An arginine in a loop of the target, just past the end of a short strand, marked one edge of the site on the putative type IV secretion system lipoprotein VirB7 from Ignatzschineriaceae. The design was a 66-residue minibinder. All structures here were modeled, so every effect on binding is a prediction rather than a measurement.

Target sequence: MKKVLFTLLSVAVLAACASKGSPMSQLDTKIPTVQELQHHQYELVSVNGKPFEAEKGSGKPTIAFGQDMFISGQMCNRYSGKVDLTERGMLRAKAGIAMTRMLCTDPVLNSLDADISELLGNGAEVEISNNGQYLRLTNPSTVLEFKLADKM

Starting binder: QEEEEEEEEFFKQIYEFAIDVYKEQGGKPEIIRLRVQYNGREYDLEFKPINDDFEFIVRLINVKEQ

Here is the predicted structure of the unmutated complex.
């Protein structure tokens, strides 16, 4: 009886700690359809479970899905490509990706340029929250979480 | 054939991307430099605007295998 109660408390504590920097950790997620992604824009809010805030006066990192699964966005640099989405939830720019080559002095944004290029180029697991408000891209080294930011 | 058609379509989209970058930069005459990853190769491209009608001189600066 006492050991079972201690185990339950330990599980609850771990779940609470995970939610601080990862908004989707408290939400049910699913593999999106193309229709659920198209024509939506998302802004970066978490990197590897740590909250992300853009510096004042800088553009916020984004990913947007356009017609025919053309994606566009920015980290430090602008990027674009056409992505495929598999039934198993893999998102990949199979044909290729383009990125601008501006000098990036912010080391966090510079690292994010590399991260998004690797995620889309090699393939990433994609999930959305059931409420449609969050998008997560994952590979073995990187987890990026975005919040829906369509302009109205 | 098919691969040539797919490559042409991809680089047409890169040209359109360069137009979008040009517009977002306020239509300035500055060279737009792109790194393009396509089919296991990395291309360094420069798009030099020549007029206000979104026409560019496109130069291949470098290509390397990945």
């Amino acid at each position: 009886m006492k050991k079972v109660l201690f185990t339950l408390l330990s599980v609850a504590v771990l779940a609470a700690c995970a939610s601080k920097g990862s908004p989707m950790s408290q939400l049910d997620t699913k593999i999106p359809t193309v229709q659920e992604l198209q024509h939506h824009q998302y802004e970066l809010v978490s990197v590897n479970g740590k909250p992300f805030e853009a510096e004042k006066g800088s553009g916020k990192p984004t990913i947007a899905f356009g017609q025919d699964m053309f994606i566009s966005g920015q980290m430090c640099n602008r990027y674009s490509g056409k992505v495929d989405l598999t039934e198993r939830g893999m998102l990949r720019a199979k044909a290729g990706i383009a990125m601008t080559r501006m000098l990036c002095t912010d080391p966090v944004l510079n690292s994010l340029d590399a991260d998004i290029s690797e995620l889309l180029g090699n393939g990433a697991e994609v999930e959305i929250s059931n409420n449609g408000q969050y998008l997560r891209l994952t590979n073995p080294s990187t987890v990026l979480e975005f919040k829906l930011a369509d302009k109205m | 054939q098919e691969e040539e058609e797919e490559e042409e379509e991809f680089f047409k989209q890169i040209y359109e991307f360069a137009i979008d970058v040009y517009k977002e930069q306020g239509g300035k005459p500055e060279i737009i430099r792109l790194r393009v990853q396509y089919n296991g190769r990395e291309y360094d491209l420069e798009f030099k605007p020549i007029n206000d009608d979104f026409e560019f001189i496109v130069r291949l600066i470098n290509v390397k295998e990945q």

That arginine was the target's R101. The binder's first strand ran alongside the target's I97 to R101, joined by backbone hydrogen bonds, while its first helix lay over the target's F70, R78 to S80, A98 and T100. Each candidate was built from, and compared with, the best design so far, called the baseline. Replacements always refer to binder positions.

The first candidate combined V to L at position 21, R to S at position 33 and L to Q at position 34, and was predicted to impair binding. L21 reached the target's R78 as well as T100, but S33 lost the backbone hydrogen bond to the target's R101, and Q34 only grazed T100, against which leucine had rested. A loosened strand pairing may have been the cost, though no single replacement could be blamed.

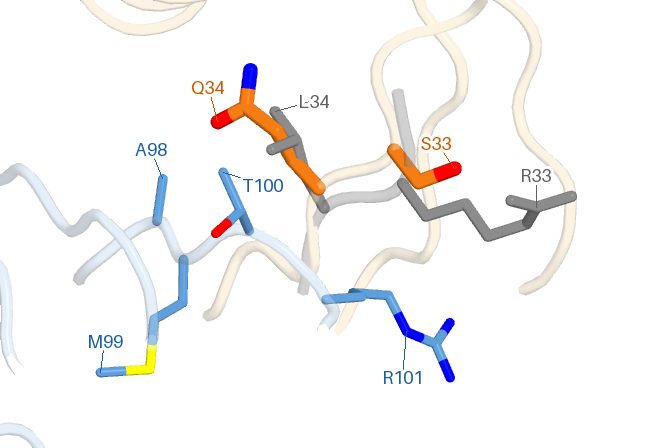
L to Q at position 34 and R to S at position 33 beside the target's A98 to R101, with old side chains gray, new ones orange and target residues blue, as in all close-ups. Dashes in these pictures mark polar contacts in a single prediction; a bond that most other predictions lack is treated as absent in the text.

Q to L at position 37 made no appreciable difference to predicted binding. Like glutamine, leucine lay against the target's I97 and hydrogen-bonded to it through the backbone, an interaction that needs no particular side chain. The starting design remained the baseline.

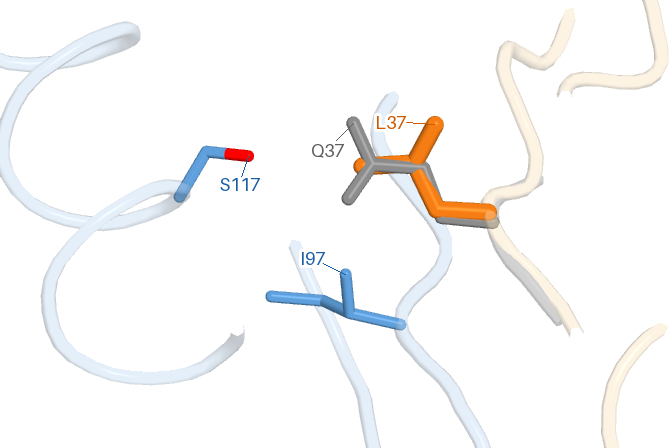
Q to L at position 37, with the target's I97 and S117.

With D to E at position 44, predicted binding was again unchanged. Both acids formed a salt bridge with the target's R101, so the extra length seemed to offer little. Aspartate stayed.

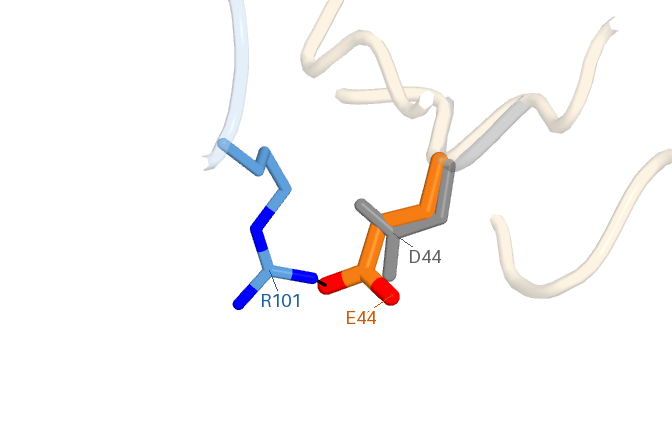
D to E at position 44, with the target's R101.

L to V at position 34 was also predicted to leave binding about the same. The shorter valine largely withdrew from the target's T100, suggesting that close contact there was dispensable, at least with a nonpolar side chain in place. Leucine was retained.

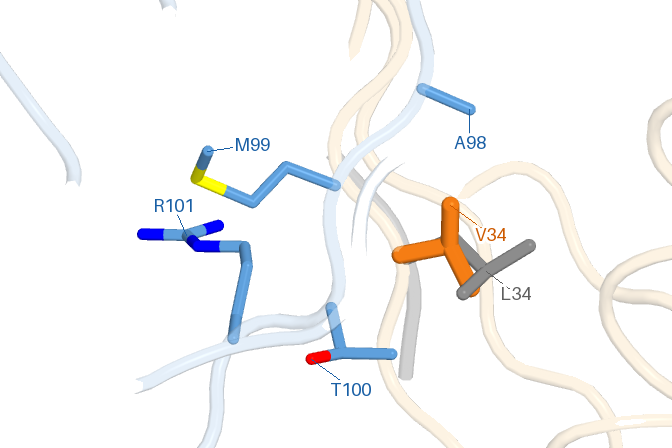
L to V at position 34, with the target's A98 to R101.

Together, R to D at position 33, Q to L at position 37 and N to K at position 39 were predicted to improve binding. D33 kept the backbone bond to the target's R101 and also settled against it. L37 kept its backbone bond to the target's I97 while its packing shifted to S117, and K39 lost the backbone bond to the target's A95. Removing a positive charge beside an arginine was a plausible benefit, but its effect was not isolated. This candidate became the baseline.

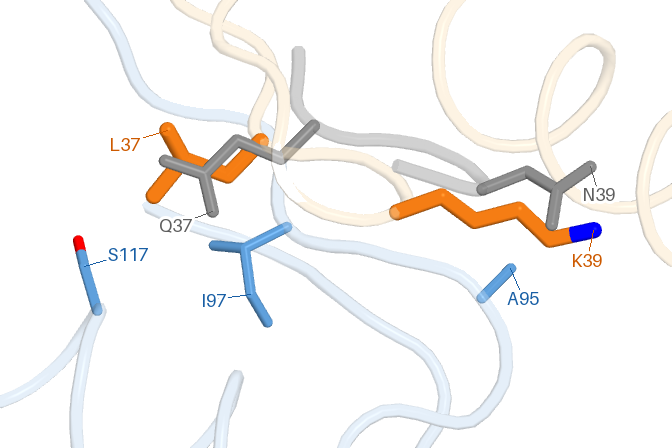
Q to L at position 37 and N to K at position 39, with the target's A95, I97 and S117.

L to H at position 34 was predicted to impair binding severely, and the candidate was dropped. Where leucine had leaned on the target's T100, there was now no reliable binding arrangement to inspect. Since valine had been tolerated, the trouble may have been a rigid, polar ring in a spot suited to aliphatic side chains.

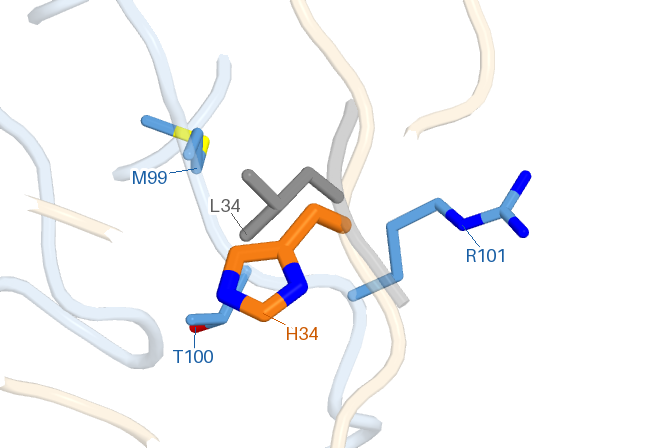
L to H at position 34, with the target's M99, T100 and R101.

The next candidate, R to F at position 35, was predicted to impair binding. Phenylalanine preserved the backbone bond to the target's M99 and the packing with R101, but could not supply arginine's hydrogen bond to the target's S117. The binder's D33 and D44 also stopped packing against R101. These losses apparently outweighed new contacts with the target's A95 and A98, and arginine stayed.

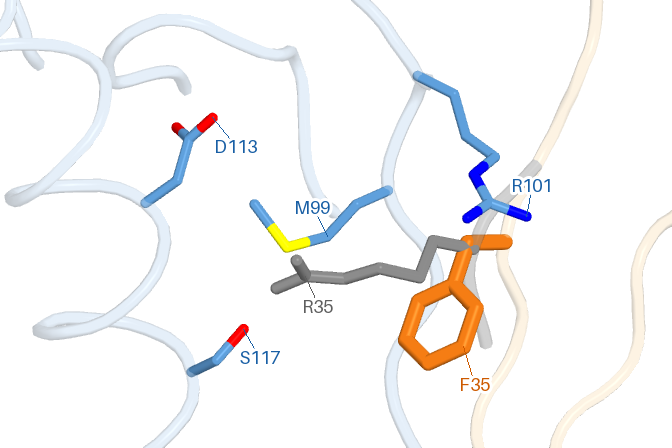
R to F at position 35, with the target's M99, R101, D113 and S117.

Predicted binding held steady after P to A at position 29. Neither residue in this binder loop made lasting contact with the target, and small shifts elsewhere had no evident net effect. The baseline stood.

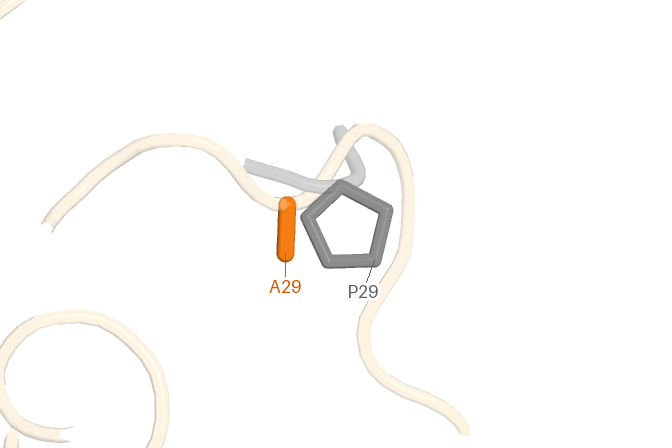
P to A at position 29, with no target residue near enough to be drawn.

For E to Y at position 24, the prediction was impaired binding. Glutamate, on the first helix, had formed a salt bridge with the target's R78, whereas the uncharged tyrosine scarcely reached it. Losing that charge pair was the likeliest cause, although the binder's F17 and D44 also lost some packing. Glutamate was kept.

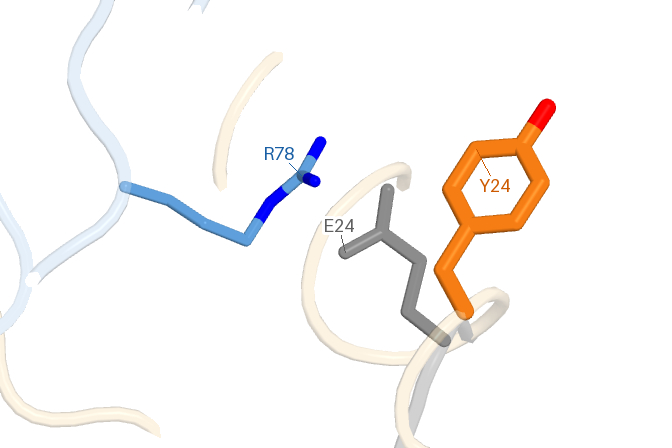
E to Y at position 24, with the target's R78.

A candidate carrying I to G at position 14, F to P at position 17 and V to K at position 36 was predicted to impair binding greatly. No dependable model of the complex emerged. Previously, F17 had spread across the target's R78, Y79, S80, A98 and M99, and V36 had rested on A98. Glycine and proline both tend to destabilize helices, and lysine put a charge at a nonpolar contact. Any of these could have contributed, and none was carried forward.

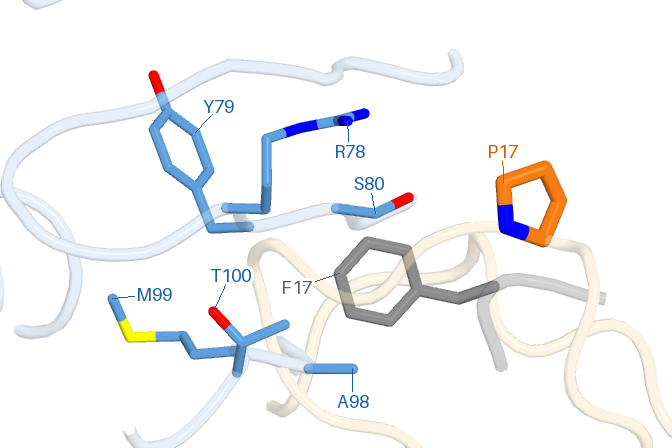
F to P at position 17, laid onto the baseline's pose, with the target's R78, Y79, S80, A98, M99 and T100.

Q to F at position 13 was predicted to improve binding. Glutamine had touched the target's F70 and G81, and phenylalanine extended that contact to S80 and A98. A broad, hydrophobic ring probably suited a patch where an aromatic residue adjoined small ones, leaving a shallow surface to cover. Farther away, the binder's D33 gained a salt bridge with the target's R101. This became the new baseline.

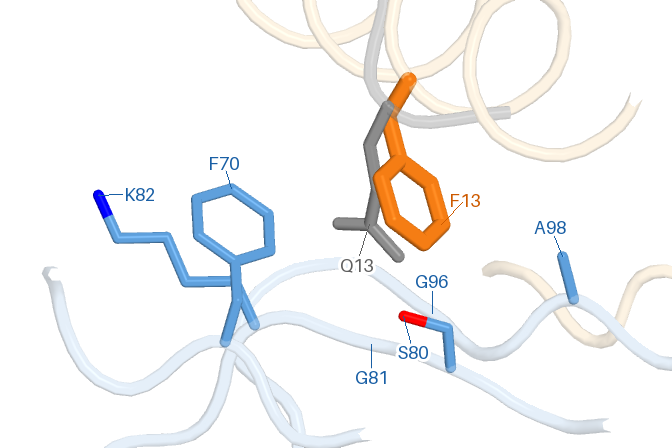
Q to F at position 13, with the target's F70, S80, G81, K82, G96 and A98.

Removing a hydroxyl group, through Y to F at position 38, was predicted to impair binding. Both rings lay against the target's A95, so the contacts did not explain the difference. Tyrosine remained.

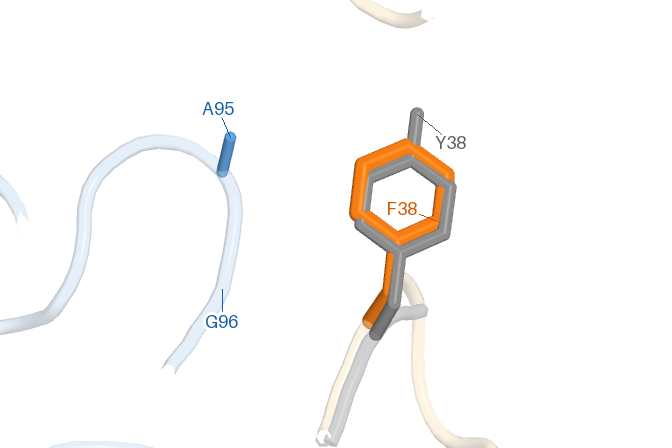
Y to F at position 38, with the target's A95 and G96.

Q to R at position 25 was predicted neither to improve nor to impair binding. Glutamine had no persistent contact with the target, and the longer arginine merely brushed its T100. The replacement was not adopted.

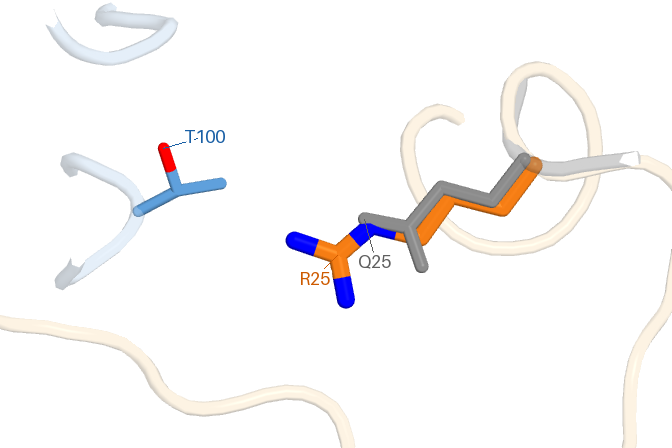
Q to R at position 25, with the target's T100.

The combination of E to R at position 8, E to T at position 42 and F to Y at position 47 left predicted binding much as it was. None of these positions, on the first helix and second strand, engaged the target steadily before or after. The binder's L34 gained a backbone hydrogen bond to the target's R101 without apparent benefit, and the baseline was unchanged.

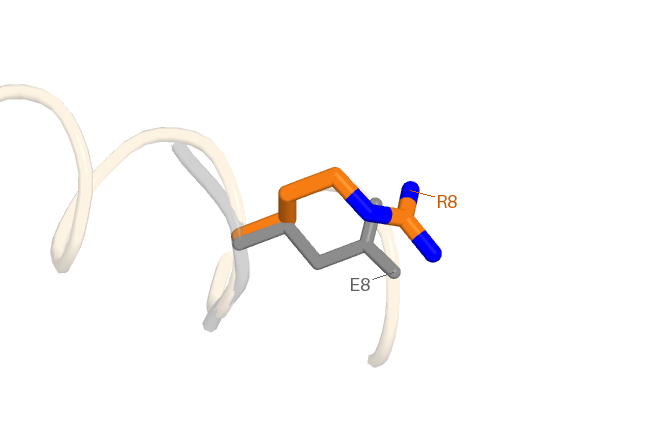
E to R at position 8, with no target residue within drawing distance.

D to N at position 33 had little effect on predicted binding. Asparagine kept the backbone bond to the target's R101 but gave up the packing and the salt bridge. That was instructive: the negative charge here appeared unnecessary, so any earlier benefit may have come from removing arginine while preserving the strand pairing. Aspartate stayed in the baseline.

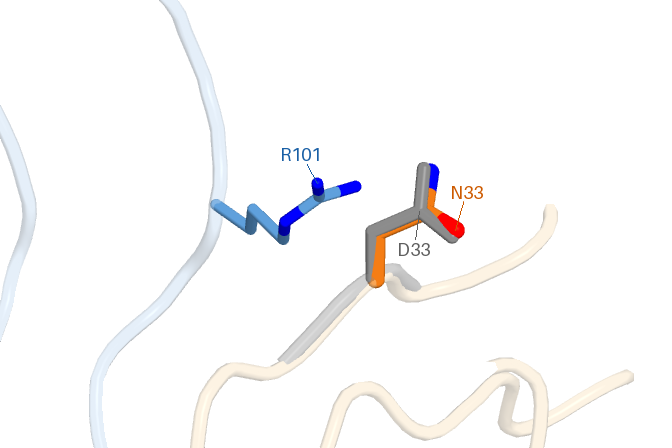
D to N at position 33, with the target's R101.

I to V at position 14 was predicted to improve binding, and was kept. Isoleucine had made no stable contact with the target, valine only skimmed its A98, and the binder's F13 ceased to pack there. The smaller side chain might have let the helix settle differently, but the contacts gave no clear explanation.

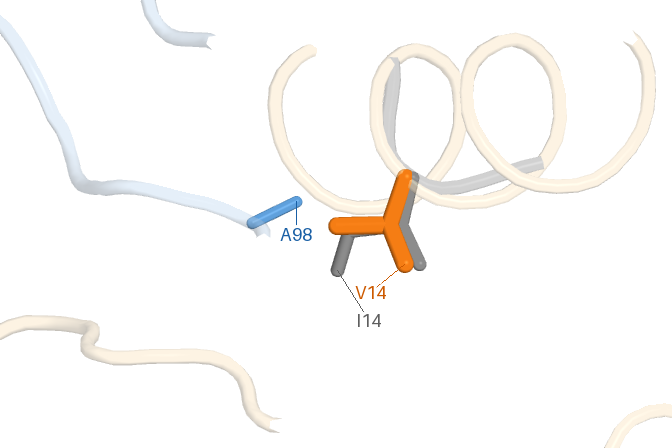
I to V at position 14, with the target's A98.

That candidate was the best overall, carrying F13, V14, D33, L37 and K39. It was predicted to improve binding greatly over the starting design, and its interface was modeled with confidence.

Final binder: QEEEEEEEEFFKFVYEFAIDVYKEQGGKPEIIDLRVLYKGREYDLEFKPINDDFEFIVRLINVKEQ

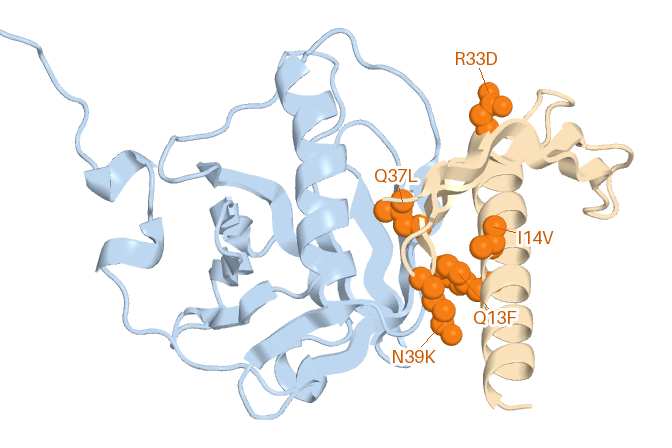
The whole final complex, with the target pale blue, the binder pale orange and the side chains that differ from the start shown as orange spheres.

For this target, the predictions favored a binder strand whose backbone at positions 33, 35 and 37 paired with the target's R101, M99 and I97. Beside it, the helix presented aromatic rings: F13 over the target's F70, S80 and G81, and F17 across R78 to S80 and A98 to T100. The binder's F10, V21 and V36 added nonpolar packing. Acids met the target's arginines, with glutamate at position 24 for R78 and either acid at position 44 for R101, while position 33 accepted aspartate or asparagine. The models also preferred valine to isoleucine at 14, leucine or valine at 34, arginine at 35 and tyrosine at 38. They argued against histidine at 34, tyrosine at 24 and phenylalanine at 35 or 38. On evidence from combined replacements only, they also discouraged disturbing the strand pairing, or placing helix breakers and a charge in the nonpolar center of the interface.